# Editing a nanobody against a Bacillus sigma-70 region 2 protein

The target is an RNA polymerase sigma-70 region 2 domain-containing protein from Bacillus.

Target sequence: MIRVKDIEIVEGLRKQDMLALHTAIDRYGDLIYKVVHSVLDTAHSKVLVDECVDDILLIVWYNISSYDEKRGKFRNWLISVAKFKAIDYKRKSNKVYQLQEFQQKIYVEGKNVNLTKYEGILSVNIFWEF

Starting nanobody, numbered sequentially along the chain: QVQLVEYGGGSVQAGGYLRLSCVASGSLSDFLLMGWYRQAPGKERELVASIFSTGITLYADSVKGRFTISRDNAKNTVYLQMNSLKPEDTAVYYCAARNRKGSSGRYWGQGTQVTVSS

Modelled complex:
């Protein structure tokens, strides 16, 4: 098996090539789970972790244009996206515990995901912290 | 351990349609992505369509507008509806499932033949 460089993964994602997403998962899936677990700190919430990871991968797929090679390495950008989303999940989980309504922002329920919602969440500046 | 079994392959004339099914032995919610690959004689296996556990779908350019992937969680089944079939679609079609882990979570079916005659 030939190892694909990060730049090839990024270029494939920019072109909406499904293989690039699968390659990113092969290379970085375990890292993403590790980051989410370190933030959510919940060994018993497999469902919450799985949902968070799904959202992180959708952000990568739909918002790769916010990654700028001049600002840092792809791996570090990916860690920042994962941390941001996991923090959002932690905050949302606390509100559910308190039965506070807040419509799920954003509506992640269930559909073909509309890019507008992910664009609204992904203000590019919050993913660039190194 | 996961087993994937494909159904629905066969022969059809160009312009026709087929629907493939892939039945999984475990819960579909345990997979990040499921999808269909195909391999024509003498060619490399290529990704045709993928579906996330959330229901979001992705397609290869060569099949957009003609193929639809869908899932039924209650039946643990993923479908590929193939319309407007062309001779170029002739291949063995494989169902695949990917866990939420790296490469160790990938599973394949045995494949089903699709033949499109002109």
């Amino acid at each position: 098996m030939i190892r694909v460089k990060d730049i090839e993964i990024v270029e494939g994602l920019r072109k909406q090539d499904m293989l690039a997403l699968h390659t990113a998962i092969d290379r970085y899936g375990d890292l993403i789970y590790k980051v989410v677990h370190s933030v959510l700190d919940t060994a018993h919430s497999k469902v919450l972790v799985d949902e968070c990871v799904d959202d992180i991968l959708l952000i990568v797929w739909y918002n790769i244009s916010s990654y700028d090679e001049k600002r840092g390495k792809f791996r570090n950008w990916l860690i920042s996206v994962a941390k941001f989303k996991a923090i959002d999940y932690k905050r949302k989980s606390n509100k559910v515990y308190q039965l506070q309504e807040f419509q799920q922002k954003i509506y992640v329920e269930g559909k073909n995901v509309n890019l507008t919602k992910y664009e609204g969440i992904l203000s590019v500046n919050i993913f660039w912290e190194f | 351990q996961v087993q994937l079994v494909e159904y629905g392959g066969g022969s059809v004339q160009a312009g026709g349609y087929l629907r493939l099914s892939c039945v999984a032995s475990g819960s579909l919610s345990d997979f990040l992505l499921m999808g269909w690959y195909r391999q024509a004689p003498g060619k490399e296996r290529e990704l045709v369509a993928s579906i996330f556990s959330t229901g979001i779908t992705l397609y290869a350019d060569s099949v957009k507008g003609r193929f639809t992937i869908s899932r039924d969680n209650a039946k643990n089944t993923v479908y590929l509806q193939m319309n407007s079939l062309k001779p170029e679609d002739t291949a063995v079609y494989y169902c695949a499932a990917r866990n939420r882990k790296g490469s160790s979570g990938r599973y394949w079916g045995q494949g089903t033949q699709v033949t499109v005659s002109s």

All structures and binding changes here are a model's predictions for each variant, not measurements.

Variant 1. The binder receives Y59->F in CDR2 and R106->K in CDR3. Y59 only grazes target M18, while R106 forms a salt bridge with target D26. For this binder, the pair is predicted to be roughly binding-neutral, and the starting design remains the running best. F59 still grazes target M18, and K106 keeps the bridge, suggesting that either positive side chain can serve here.

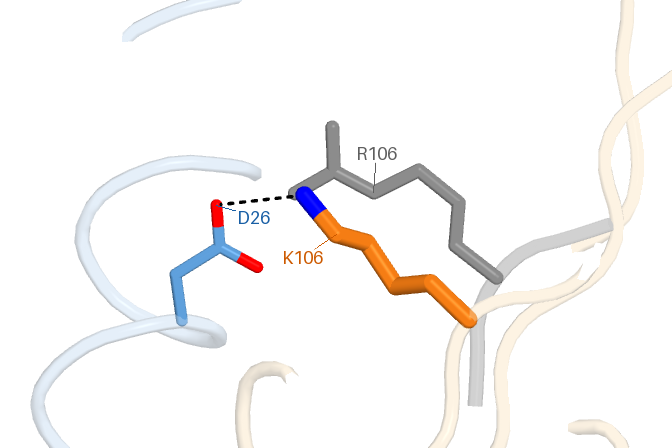
R106->K beside target D26, with the old side chain in gray, the new one in orange and target residues in blue. The close-ups each come from a single predicted structure, whose polar contacts are dashed; the discussion ignores those that don't recur across predictions.

Variant 2. The edit is R98->Y in CDR3. The arginine hydrogen-bonds to target H22, lies against that residue and target I25, and forms a salt bridge with target D26. The model says the edit weakens the interface, so it is dropped. No reliable pose emerges. Tyrosine cannot supply a positive charge, and its rigid ring may fit poorly where a flexible chain served three neighbors.

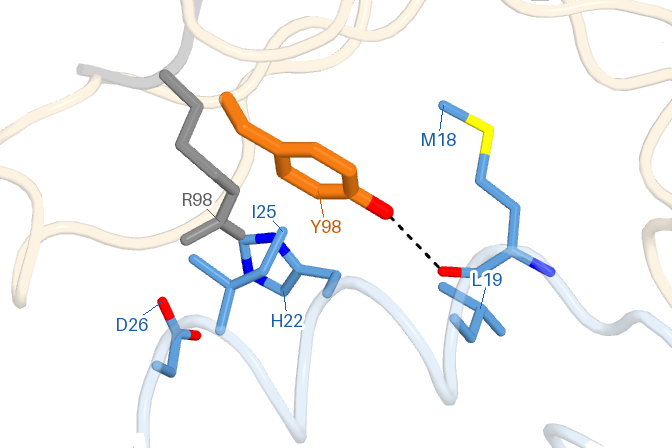
R98->Y with target M18, L19, H22, I25 and D26.

Variant 3. L32->E changes a CDR1 leucine that rests against target I25, D54 and L57. Edited this way, the binder is expected to bind less strongly than the running best, which stays unchanged. The model cannot place the variant with confidence. A carboxylate is plausibly unwelcome between two hydrophobic side chains and beside another acid.

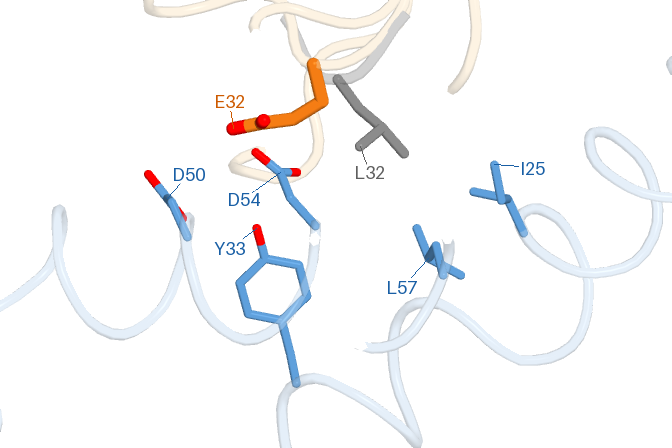
L32->E, laid onto the earlier design's pose, with target I25, Y33, D50, D54 and L57.

Variant 4. T57->E replaces a CDR2 threonine that has no steady contact with the target. Modeling suggests that the binder gains affinity, and this variant becomes the running best. E57 makes no steady contact either. Elsewhere, binder T54 now meets target L58, while binder R106 loses its bridge to target D26. These contacts do not readily explain the gain.

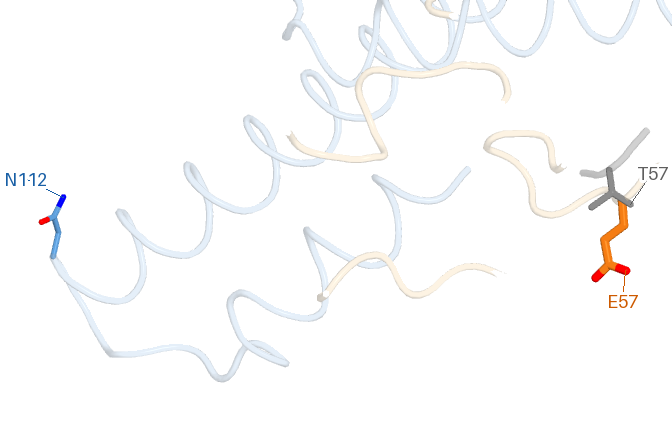
T57->E with target N112.

Variant 5. G102->F puts a ring on a CDR3 glycine that, in the running best, only brushes target I25, D26 and D30. The predicted effect on binding is about neutral, and the edit is not kept. F102 lies against target D30 and Y33, and the pose shifts. Binder L33 and L47 gain contacts around target H22, but binder L32, F52 and R98 each lose one. The new packing seems to be offset by losses elsewhere.

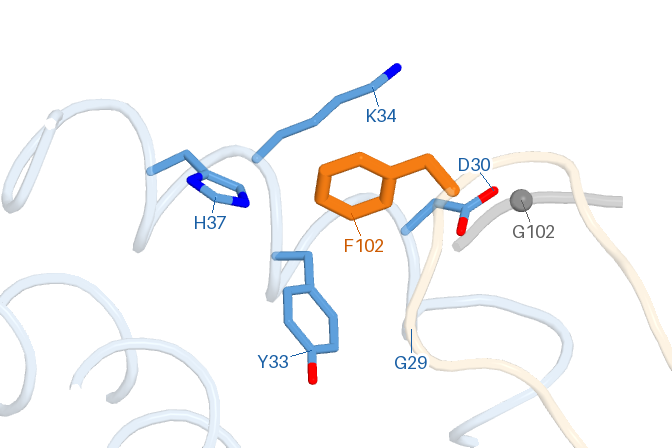
G102->F, with the old binder laid onto the new pose, beside target G29, D30, Y33, K34 and H37.

Variant 6. The binder edits are L58->F in CDR2 and R100->H in CDR3. The leucine contacts target M18 and W61. The arginine lies along target Y33, D50, V53 and D54, forming salt bridges with both aspartates. Together, the edits hardly move predicted binding, and the running best stands. F58 keeps the leucine's partners, whereas H100 retains only target Y33 and V53. Binder T54 and K101 also lose contacts. The salt bridges may be dispensable in this setting, or F58 may compensate for their loss.

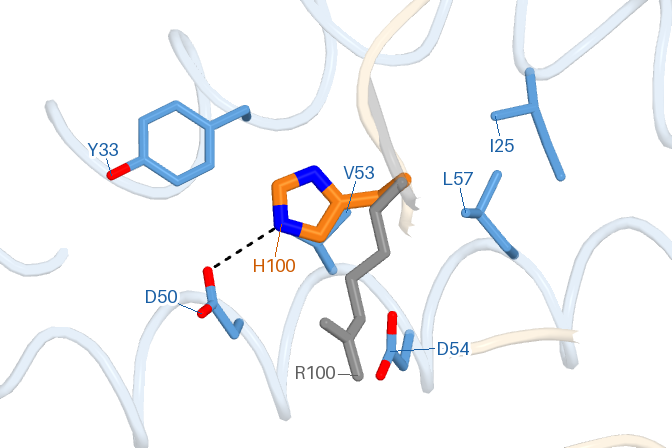
R100->H with target I25, Y33, D50, V53, D54 and L57.

Variant 7. L33->S in CDR1 is paired with G102->N in CDR3. Binder L33 sits at the fringe of target M18, L21 and H22, and G102 at the fringe of target I25, D26 and D30. For this binder, the pair greatly helps predicted binding, and both edits enter the running best. S33 only grazes target H22, while N102 makes a backbone hydrogen bond to target D30. The pose shifts: binder L47 meets target H22, and binder S50 hydrogen-bonds to it. Binder L32 trades target D54 and L57 for Y33, and binder F52 leaves target L58. The smaller residue at 33 may let the binder settle around the histidine, but neither edit can be credited alone.

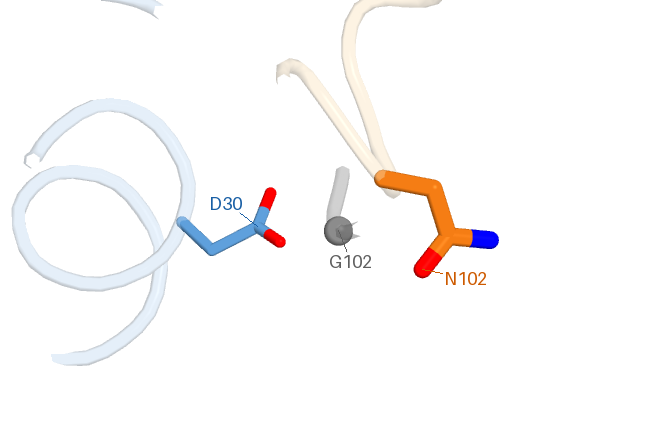
G102->N, with the old binder laid onto the new pose, beside target D30.

Variant 8. F52->Y and I56->A both alter CDR2. F52 rests on target L21, H22 and I25, and I56 on target L21, L58, W61 and Y62. The model says the pair severely weakens the interface, and neither edit is kept. It finds no dependable pose. The added hydroxyl may crowd a largely nonpolar site, and alanine may leave a gap against the target's aromatic residues. Either or both could be responsible.

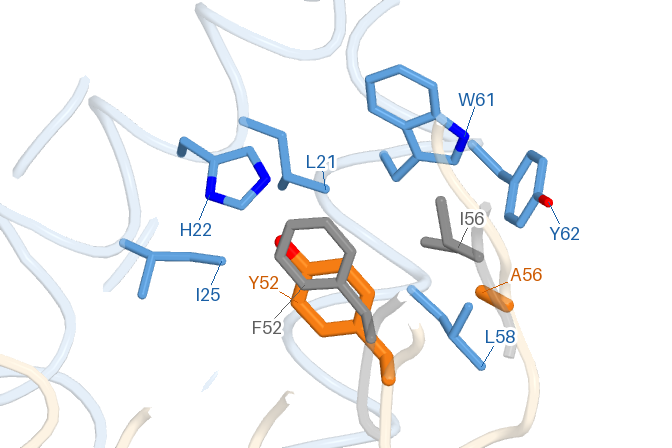
F52->Y and I56->A with target L21, H22, I25, L58, W61 and Y62.

Variant 9. The CDR3 edits are R100->K and S103->W. R100 hydrogen-bonds to target Y33 and bridges to target D50 and D54. S103 sits against target G29 and hydrogen-bonds to target D30 and the backbone of target I25. With these edits, the binder is expected to bind far less strongly, so the running best is unchanged. K100 touches target D50 but keeps only the bridge to D54. W103 reaches target I25, G29, I32 and V53 and holds a backbone bond to target D30, but the serine's other hydrogen bonds disappear. Added packing apparently fails to replace the polar network, though the two edits are not separated.

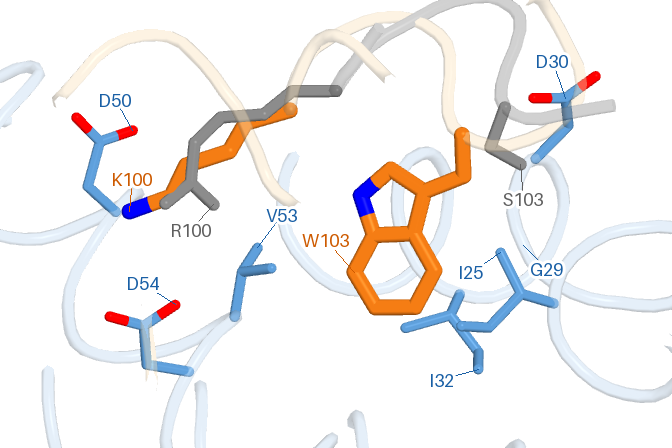
S103->W and R100->K with target I25, G29, D30, I32, D50, V53 and D54.

Variant 10. F52->P is the sole edit, replacing the binder ring that covers target L21, H22 and I25. Modeling suggests a large loss of affinity, and the phenylalanine stays. No credible pose is found. Proline removes the broad aromatic surface and may also distort the backbone leading into the CDR2 turn.

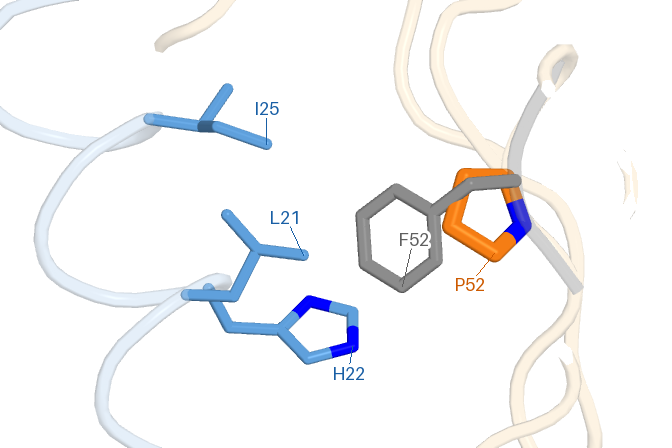
F52->P, laid onto the earlier design's pose, with target L21, H22 and I25.

Variant 11. The binder receives F52->R and Y59->V. F52 contacts target L21, H22 and I25, whereas Y59 scarcely reaches target M18. The predicted effect on binding is strongly detrimental, and both edits are discarded. Again the pose is uncertain. Y59->V may contribute, but all three variants lacking F52 fare badly, which suggests that this patch prefers a plain hydrophobic ring.

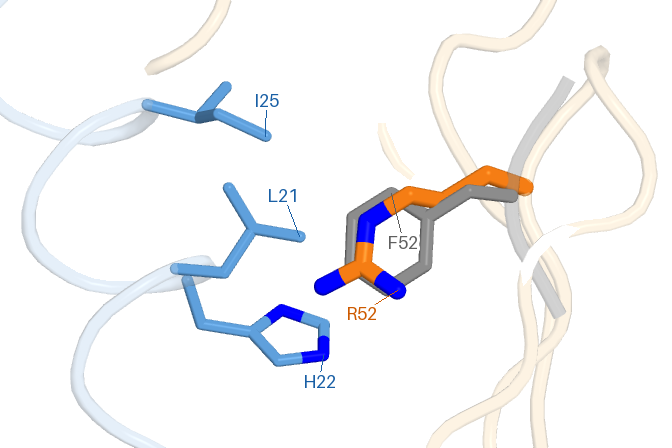
F52->R, laid onto the earlier design's pose, with target L21, H22 and I25.

Variant 12. I56->L accompanies N102->R. Binder I56 contacts target L21, L58, W61 and Y62, and the backbone of binder N102 hydrogen-bonds to target D30. The pair improves predicted binding and is carried into the running best. L56 keeps target L58, W61 and Y62 but releases L21, while R102 barely reaches target D30. Binder D30, L32 and S53 lose their links to target K46, Y33 and D54, respectively. Leucine's shape or arginine's charge near an acidic surface could help, but the contacts do not account for the improvement.

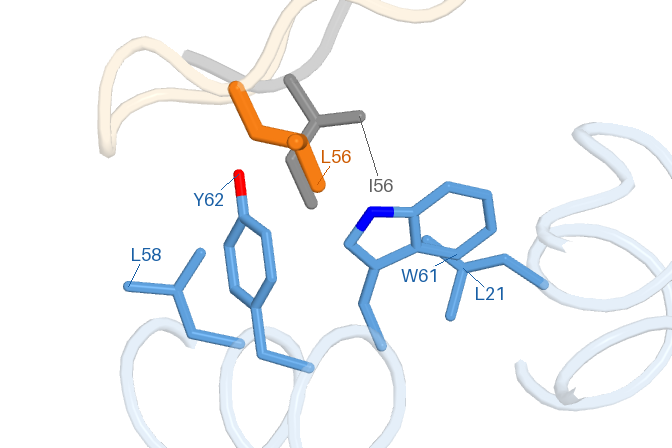
I56->L with target L21, L58, W61 and Y62.

Variant 13. S50->F replaces a CDR2 serine that hydrogen-bonds to target H22. For this binder, the edit is predicted to hinder binding severely, and it is not retained. The model settles on no convincing pose. Phenylalanine cannot make the serine's bond and is probably too bulky for a site that binder L47 and F52 already flank.

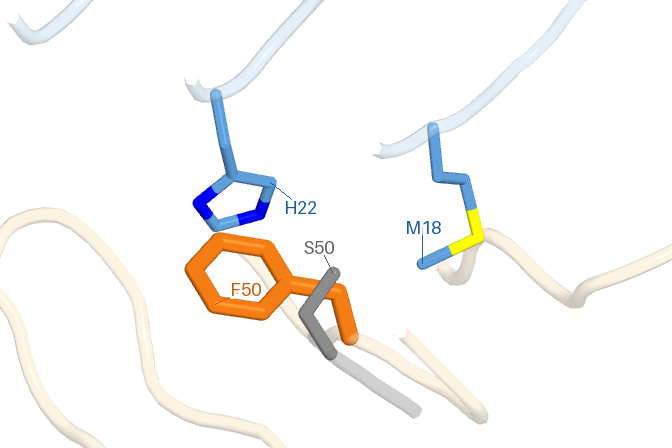
S50->F with target M18 and H22.

Variant 14. The binder edits are D30->N in CDR1, and S53->P and T54->S in CDR2. Binder D30 just touches target K46, S53 just touches target D54, and T54 rests on target D54 and L58. The model says the trio strengthens the interface, and all three join the running best. N30 has no steady contact, P53 packs against target D54, and S54 keeps target L58. Proline may steady the turn, and removing an acid may suit the acidic surface nearby, but the individual contributions are unknown.

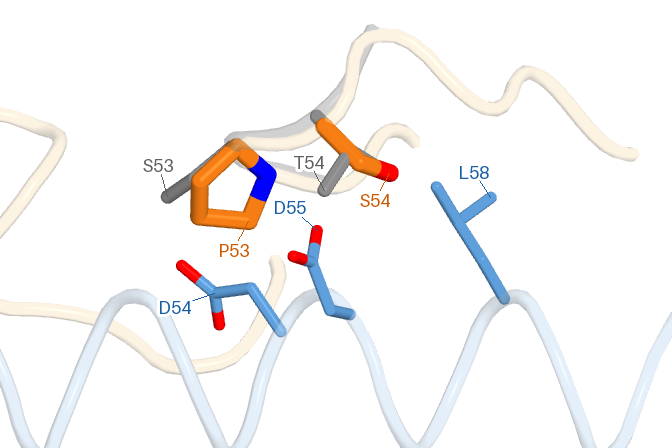
T54->S and S53->P with target D54, D55 and L58.

Variant 15. L56->F is combined with R100->W. Binder L56 contacts target L58, W61 and Y62, while R100 hydrogen-bonds to target Y33 and bridges to target D50 and D54. So edited, the binder is expected to bind much less strongly, and the running best holds. F56 keeps the same partners, and W100 lies on target Y33, D50 and V53 without the polar bonds. Binder S29 and S54 gain hydrogen bonds, but F52, P53 and S54 each lose a packing contact. Lost charge alone is a doubtful explanation, since variant 6 tolerates histidine at 100. The bulk of either new ring may also disturb the fit.

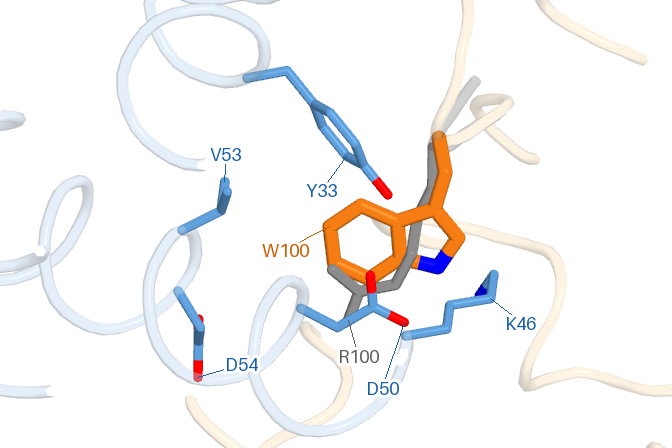
R100->W with target Y33, K46, D50, V53 and D54.

The best design overall is variant 14, with a confidently modeled interface and far better predicted binding than the start. It carries D30->N, L33->S, S53->P, T54->S, I56->L, T57->E and G102->R.

Final sequence: QVQLVEYGGGSVQAGGYLRLSCVASGSLSNFLSMGWYRQAPGKERELVASIFPSGLELYADSVKGRFTISRDNAKNTVYLQMNSLKPEDTAVYYCAARNRKRSSGRYWGQGTQVTVSS

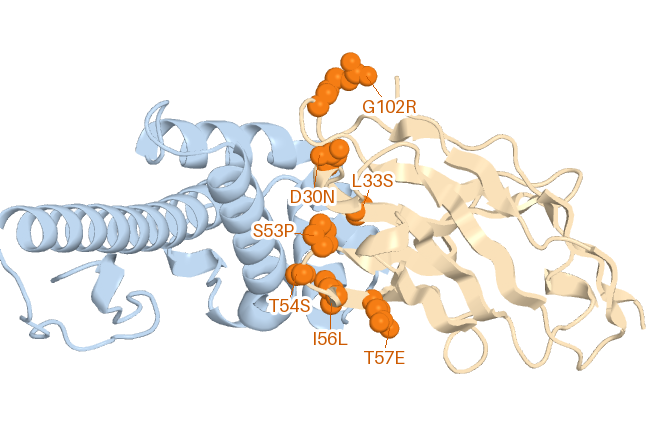
The final complex, with the target in pale blue, the binder in pale orange and side chains that differ from the start as orange spheres.

On this helical target, the predictions favor hydrophobic packing bordered by polar bonds. Binder F52 covers target L21, H22, I25 and L57, and no tested replacement holds up. Binder L56 and L58 supply nonpolar side chains around target W61, with L32 against target L57 and the compact P53 and S54 against target D54 and L58. Target H22 is served by packing from binder L47 and hydrogen bonds from a small S50 and a long R98.

The target's acids are best met by positive or hydroxyl-bearing binder residues: R98 and R106 at target D26, S103 at target D30, and R100 at target D50 and D54. Lysine appears acceptable at binder position 106, and position 102 accepts varied side chains. The predictions argue against an acid at binder position 32, a large ring at 50, tyrosine at 98 and removal of F52. Less certainly, because these edits come in pairs, they also discourage alanine or phenylalanine at 56, lysine or tryptophan at 100, and tryptophan at 103.